An alanine on a helix of the target, with a leucine next to it, formed the centre of the site where this nanobody sat, and charged residues lay on either side. The target was a glyoxalase/bleomycin resistance/extradiol dioxygenase family protein from Novosphingobium. All structures and binding effects described here were computed, and none was measured in an experiment.

Target sequence: MTVKGLDHVNIIAGDLDETARFYGDLLGLRRGETPGTAMGFKGAWLHDASGTPIIHLMAWNDDRHADLNRGSATGSIDHVALACEDFAGTLARCEALGVEHRVNDRKYGDLRQVFVRDPNNVMLELNFAGD

Starting nanobody (VHH, 118 residues): EVQLVESGGGLVQPGGSLRLSCTASGMIDEILIMGWYRQAPGNQRELAATISNSGYTNYADSVKGRFTISRDKNTVYLQMNSLKPEDTAVYYCHLLTLRSNLKVEEYWGQGTQVTVSS

Residues are numbered sequentially along each chain, not by an antibody scheme. The central pair was the target's Ala96 and Leu97, covered by the binder's Ile33 in CDR1, Leu47 in the framework, and Thr50, Tyr56 and Asn58 in CDR2. On one side, the binder's Ser52 and Ser54 hydrogen-bonded to target Asp25. On the other, CDR3 met target Asp86, Gly89 and Ala92. Each candidate was built on and compared with the best design so far, called the current lead.

The first candidate carried Asn58Arg, replacing a CDR2 residue that hydrogen-bonded to the backbone of target Ala96 and rested against Leu97. The mutation was predicted to make a far looser binder than the starting design. The variant could not be placed reliably on the target, so the cause was uncertain, though a long, charged side chain may have suited this nonpolar patch poorly.

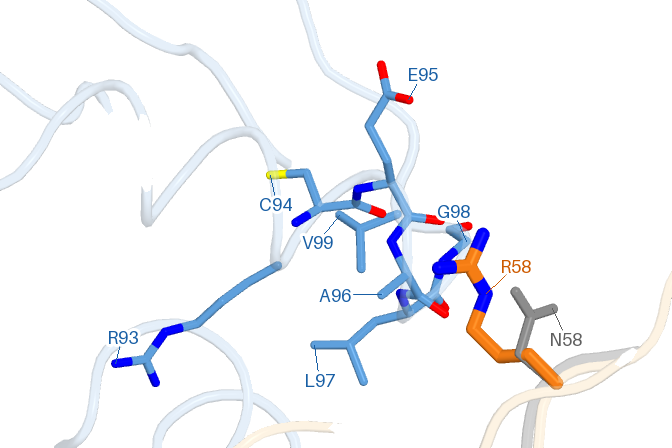
Asn58Arg laid onto the earlier design's pose near target Ala96 and Leu97, with the old side chain gray, the new one orange and target residues blue. Throughout, dashed lines are the polar contacts of just the one model drawn; the description keeps to bonds found in a majority of the models.

Val104Thr changed a CDR3 residue that lay against target Gly89 and hydrogen-bonded to Asp86 through its backbone. For this variant, the predicted affinity improved, and it became the current lead. Threonine kept those contacts and added hydrogen bonds to target Asp86 and Arg93, while binder Leu96 gained contact with Arg93. Because threonine has nearly the shape of valine, it probably offered these charged neighbours a hydroxyl without disturbing the fit.

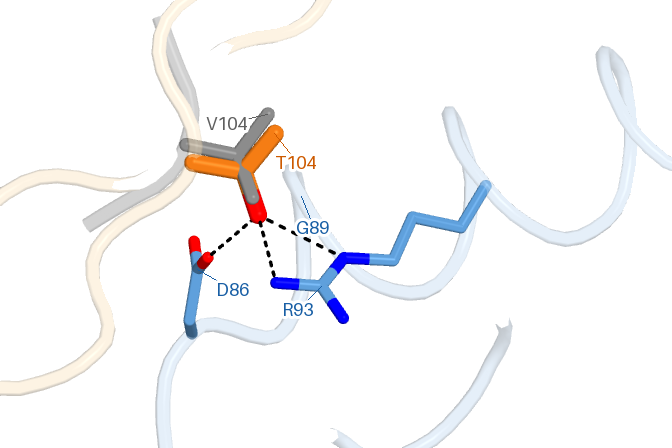
Val104Thr with target Asp86, Gly89 and Arg93.

Next came Thr50Ile+Tyr56Trp+Leu98Ser. In the current lead, Thr50 and Tyr56 lay against target Ala96 and Leu97 respectively, each hydrogen-bonding to its partner's backbone, and Leu98 in CDR3 grazed target Arg93. Computed affinity following these mutations turned out lower. Ile50 still touched Ala96 but lost the hydrogen bond, Trp56 spread across target Arg21, Phe22, Asp25, Leu97 and Val99, and Ser98 made no lasting contact. Losing the threonine hydroxyl may have mattered, but the three effects could not be separated.

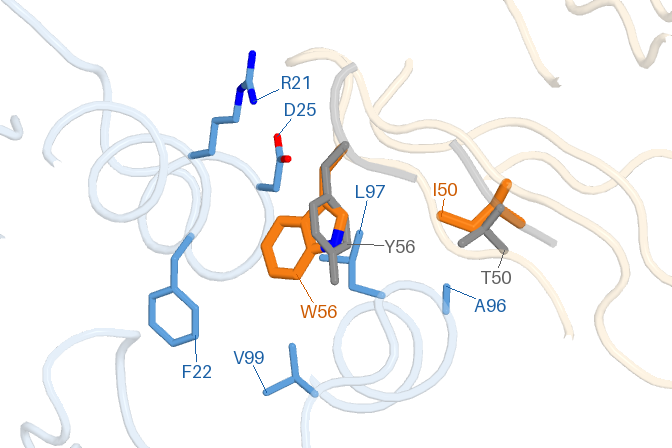
Tyr56Trp and Thr50Ile with target Arg21, Phe22, Asp25, Ala96, Leu97 and Val99.

Ser52Thr added a methyl group to a CDR2 residue that hydrogen-bonded to target Asp25. Modelled binding strength seemed far lower than for the current lead. Threonine touched Asp25 without forming the bond, and binder Tyr56 lost its packing against target Leu97. The extra branch probably turned the hydroxyl away and disturbed the loop, a reminder that similar side chains are not always interchangeable.

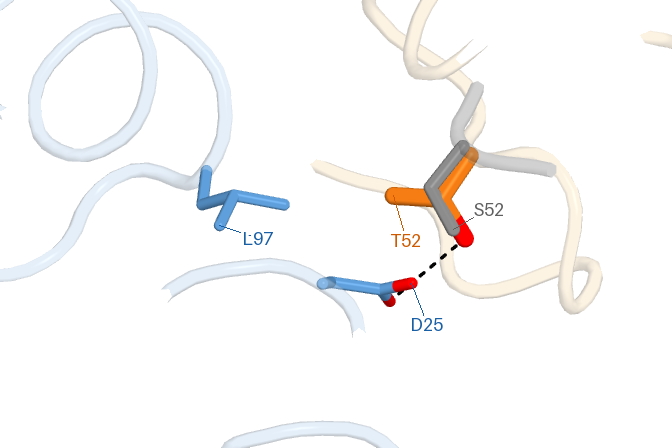
Ser52Thr with target Asp25 and Leu97.

Thr104Gln replaced the threonine that hydrogen-bonded to target Asp86 and Arg93 and sat against Gly89. The model suggested that this left affinity far lower than before. No dependable bound arrangement emerged. Glutamine can also form hydrogen bonds, so its greater length was a plausible problem where the binder approached the helix so closely.

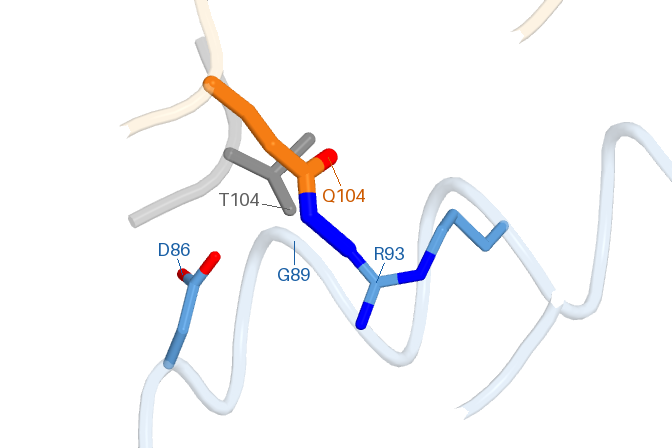
Thr104Gln with target Asp86, Gly89 and Arg93.

Glu106Gln removed the charge from a CDR3 residue that had no consistent contact with the target. It was predicted to make the nanobody a tighter binder, and it joined Val104Thr in the current lead. Gln106 only brushed target Ala92, but binder Lys103 gained a salt bridge to target Asp131. Shedding a negative charge may have eased the approach of CDR3 to a surface bearing several acidic residues.

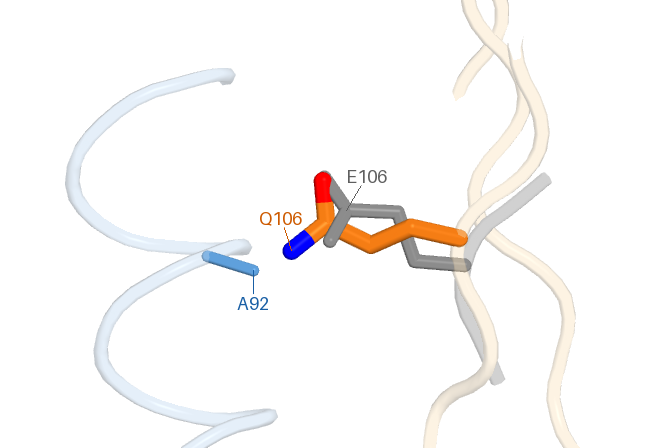
Glu106Gln with target Ala92.

Ile33Leu+Tyr56Val+Leu96Phe altered all three CDRs. Ile33 had covered target Ala96 and Leu97, Tyr56 had leaned on Leu97, and binder Leu96 had fitted against target Ala92 and Arg93. For this variant, the predicted affinity declined sharply. Its position on the target was too uncertain for contacts to be read. Reshaping so much of the nonpolar surface probably spoiled the fit to the helix, although no single mutation could be blamed.

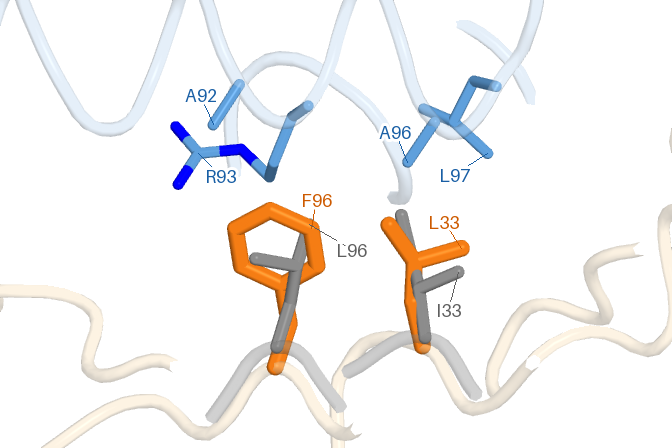
Leu96Phe and Ile33Leu with target Ala92, Arg93, Ala96 and Leu97.

Leu96Val shortened the CDR3 side chain that met target Ala92 and Arg93. Computed affinity following this mutation turned out much lower, and the variant had no reliable placement. Valine is hydrophobic too, but it is a carbon shorter and branches nearer the backbone, so it may have been unable to reach the helix.

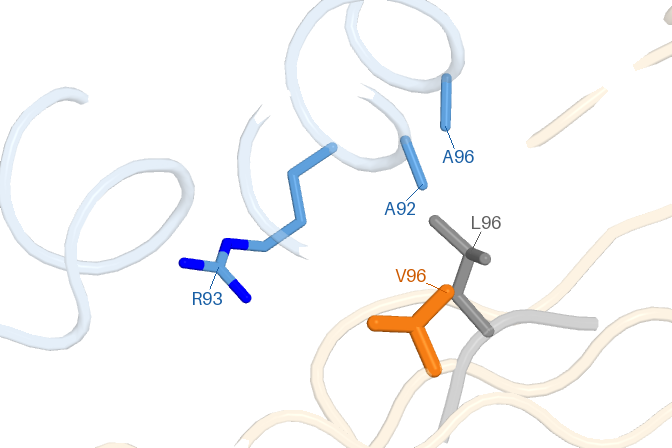
Leu96Val with target Ala92, Arg93 and Ala96.

Ile33Phe put an aromatic ring at the CDR1 position facing target Ala96 and Leu97. Predicted binding strength seemed lower than for the current lead. Phenylalanine kept those partners and also reached target Arg93, while the bridge from binder Lys103 to target Asp131 disappeared. The ring may have been too bulky for a close fit, even though it touched more of the target.

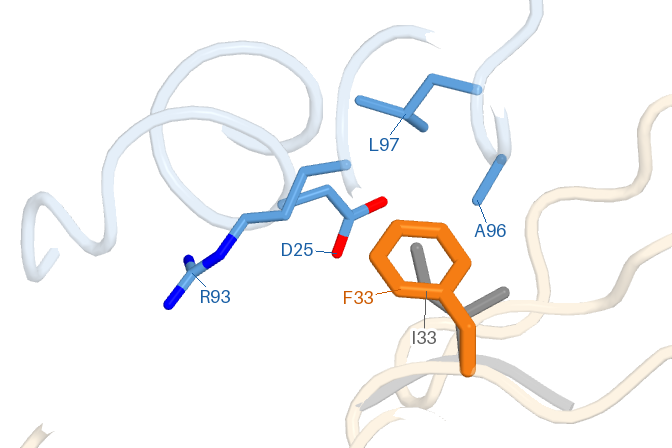
Ile33Phe with target Asp25, Arg93, Ala96 and Leu97.

Another candidate combined Thr57Lys+Leu102Arg+Gln106Ser. Thr57 in CDR2 had no regular partner, while in CDR3 Leu102 skimmed target Glu85 and Asp86 and Gln106 skimmed target Ala92. The model suggested that the combination left affinity higher than before, and all three mutations entered the current lead. Arg102 lay along Glu85 and formed a salt bridge with it, Lys57 and Ser106 made no lasting contacts, and the Lys103 bridge to target Asp131 was lost. The new charge pair was a plausible contributor, as was added positive charge near an acidic site, but no mutation was tested alone.

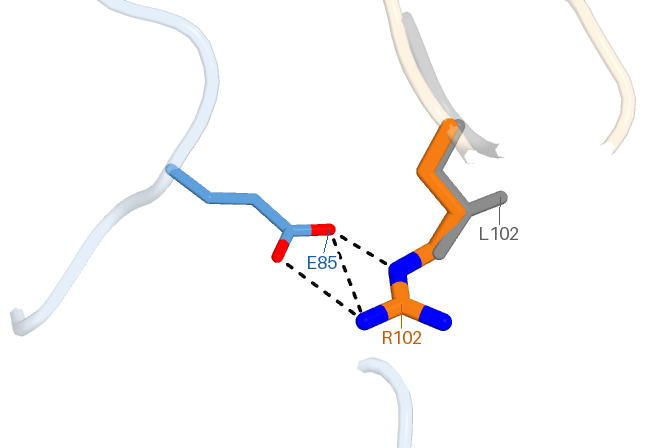
Leu102Arg with target Glu85.

Asn58Phe exchanged the amide that bonded to the backbone of target Ala96 and touched Leu97 for a ring. By prediction, the binder was neither appreciably tighter nor looser, and the current lead stayed. Phe58 rested on target Leu97 and Gly98. Binder Lys103 regained its bridge to Asp131, and Arg102 lost its packing against target Glu85. The new nonpolar contact may have made up for the missing hydrogen bond.

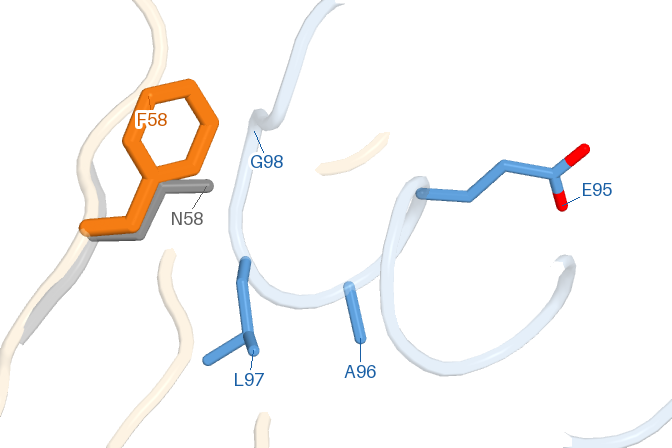
Asn58Phe with target Glu95, Ala96, Leu97 and Gly98.

Ile33Leu+Ser52Tyr+Leu96Trp changed the isoleucine over target Ala96 and Leu97, the serine bonded to Asp25, and the leucine against Ala92 and Arg93. For this variant, the modelled affinity fell steeply. No trustworthy complex was obtained. Large rings at binder positions 52 and 96 could well have crowded the interface, though the share of each mutation remained unknown.

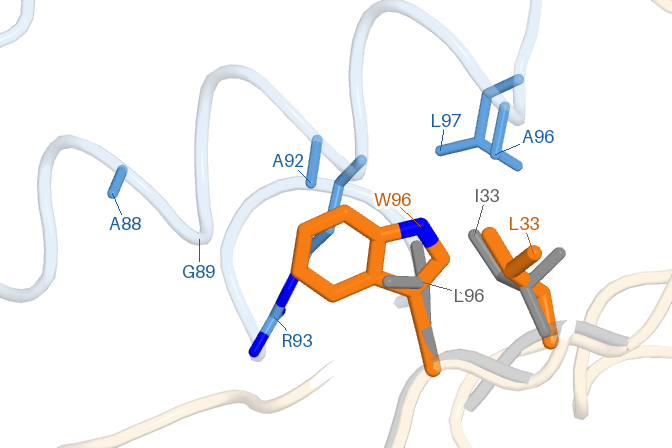
Leu96Trp and Ile33Leu laid onto the earlier design's pose near target Ala92, Arg93, Ala96 and Leu97.

Tyr56Thr put a small polar residue in place of the CDR2 ring that leaned on target Leu97. Predicted affinity turned out essentially unchanged, and the mutation was not carried forward. Thr56 hydrogen-bonded to target Asp25 instead. Here too, binder Lys103 paired with Asp131 while Arg102 stopped packing against target Glu85. A polar contact had apparently replaced a nonpolar one of similar value.

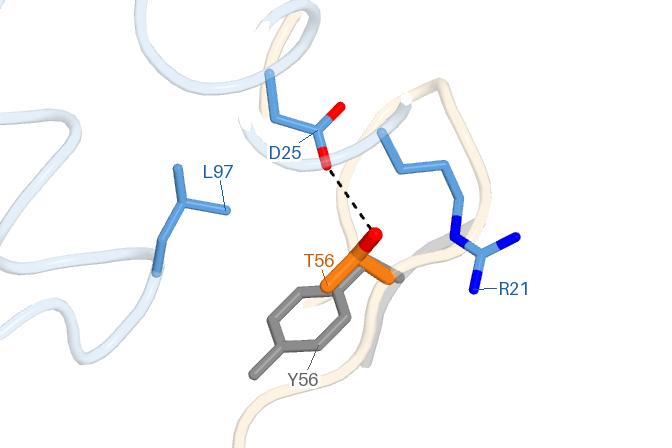
Tyr56Thr with target Arg21, Asp25 and Leu97.

Leu96Val was then tried in the current lead, where the leucine still met target Ala92 and Arg93. Computed binding strength seemed far lower than with leucine. Val96 made no sustained contact with the target, which supported the earlier inference that valine was too short.

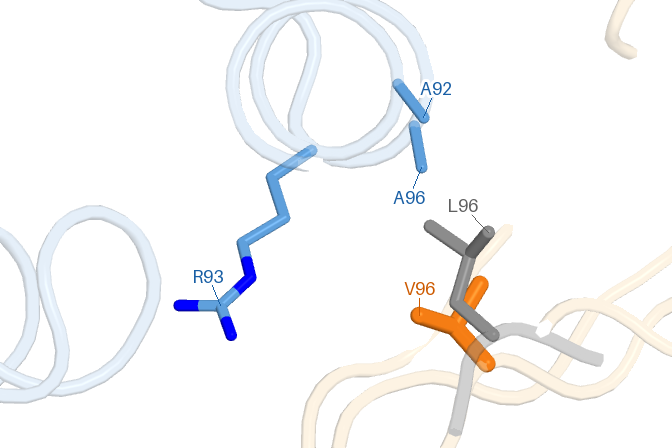
Leu96Val beside target Ala92, Arg93 and Ala96.

Asn58Arg also returned, again replacing the asparagine that bonded to the backbone of target Ala96 and touched Leu97. The model suggested that it left affinity lower than before. Arginine lay against target Leu97 and Gly98 without the hydrogen bond, and binder Arg102 lost its packing against Glu85. Phenylalanine had given up the same bond at little predicted cost, so arginine's charge or flexibility was the likelier difficulty.

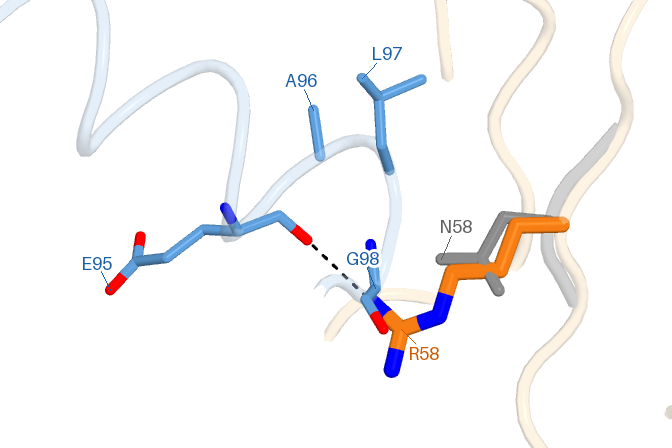
Asn58Arg with target Glu95, Ala96, Leu97 and Gly98.

Ile33Ala+Asn53Asp+Arg102Leu replaced the isoleucine over target Ala96 and Leu97, a CDR2 asparagine in faint contact with target Asp25, and the arginine paired with target Glu85. Together they were predicted to make a far looser binder. Ala33 and Asp53 had no stable contacts, and Leu102 merely grazed target Asp86, although binder Leu32 now met target Arg93 and Lys103 bridged to Asp131. Lost central packing, the missing Glu85 salt bridge and a negative charge near Asp25 could each have contributed.

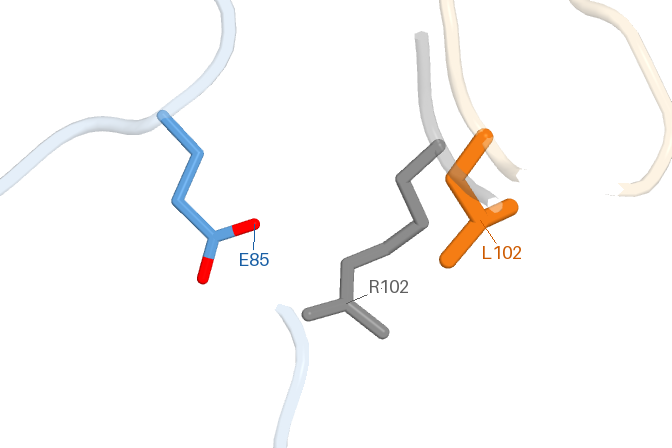
Arg102Leu with target Glu85.

The best design overall was therefore Thr57Lys+Leu102Arg+Val104Thr+Glu106Ser, written relative to the starting nanobody. It was predicted to bind far better than the start, and its interface was modelled with confidence.

Final sequence: EVQLVESGGGLVQPGGSLRLSCTASGMIDEILIMGWYRQAPGNQRELAATISNSGYKNYADSVKGRFTISRDKNTVYLQMNSLKPEDTAVYYCHLLTLRSNRKTESYWGQGTQVTVSS

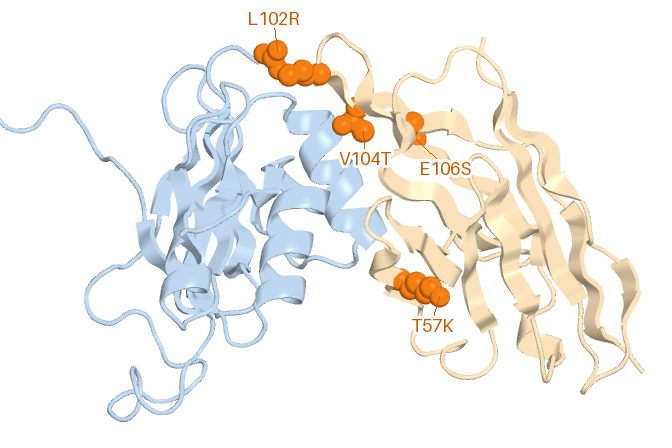
The whole final complex, with the target pale blue, the binder pale orange and the side chains that differ from the start as orange spheres.

Taken together, the predictions favored medium-sized hydrophobic side chains against the target helix, with binder Ile33 over Ala96 and Leu97 and binder Leu96 against Ala92 and Arg93. Around these they favored small hydroxyl residues, Ser52 for target Asp25 and Thr104 for target Asp86 and Arg93. The binder's Leu47, Thr50 and Ser54 also stayed in the interface, but none was varied alone. At the edge, the predictions preferred an uncharged residue at binder position 106 and, as part of a combined change, Arg102 opposite target Glu85. The salt bridge from Lys103 to target Asp131 appeared in both better and worse candidates and was a poor guide.

Binder positions 56 and 58 allowed some freedom, accepting threonine and phenylalanine respectively. The predictions argued against arginine at 58, shortening Leu96, enlarging Ile33 to a ring, branching Ser52 and lengthening Thr104. They favored a binder that kept the shape of its central contacts and matched the target's charges and hydrogen-bonding groups around the rim.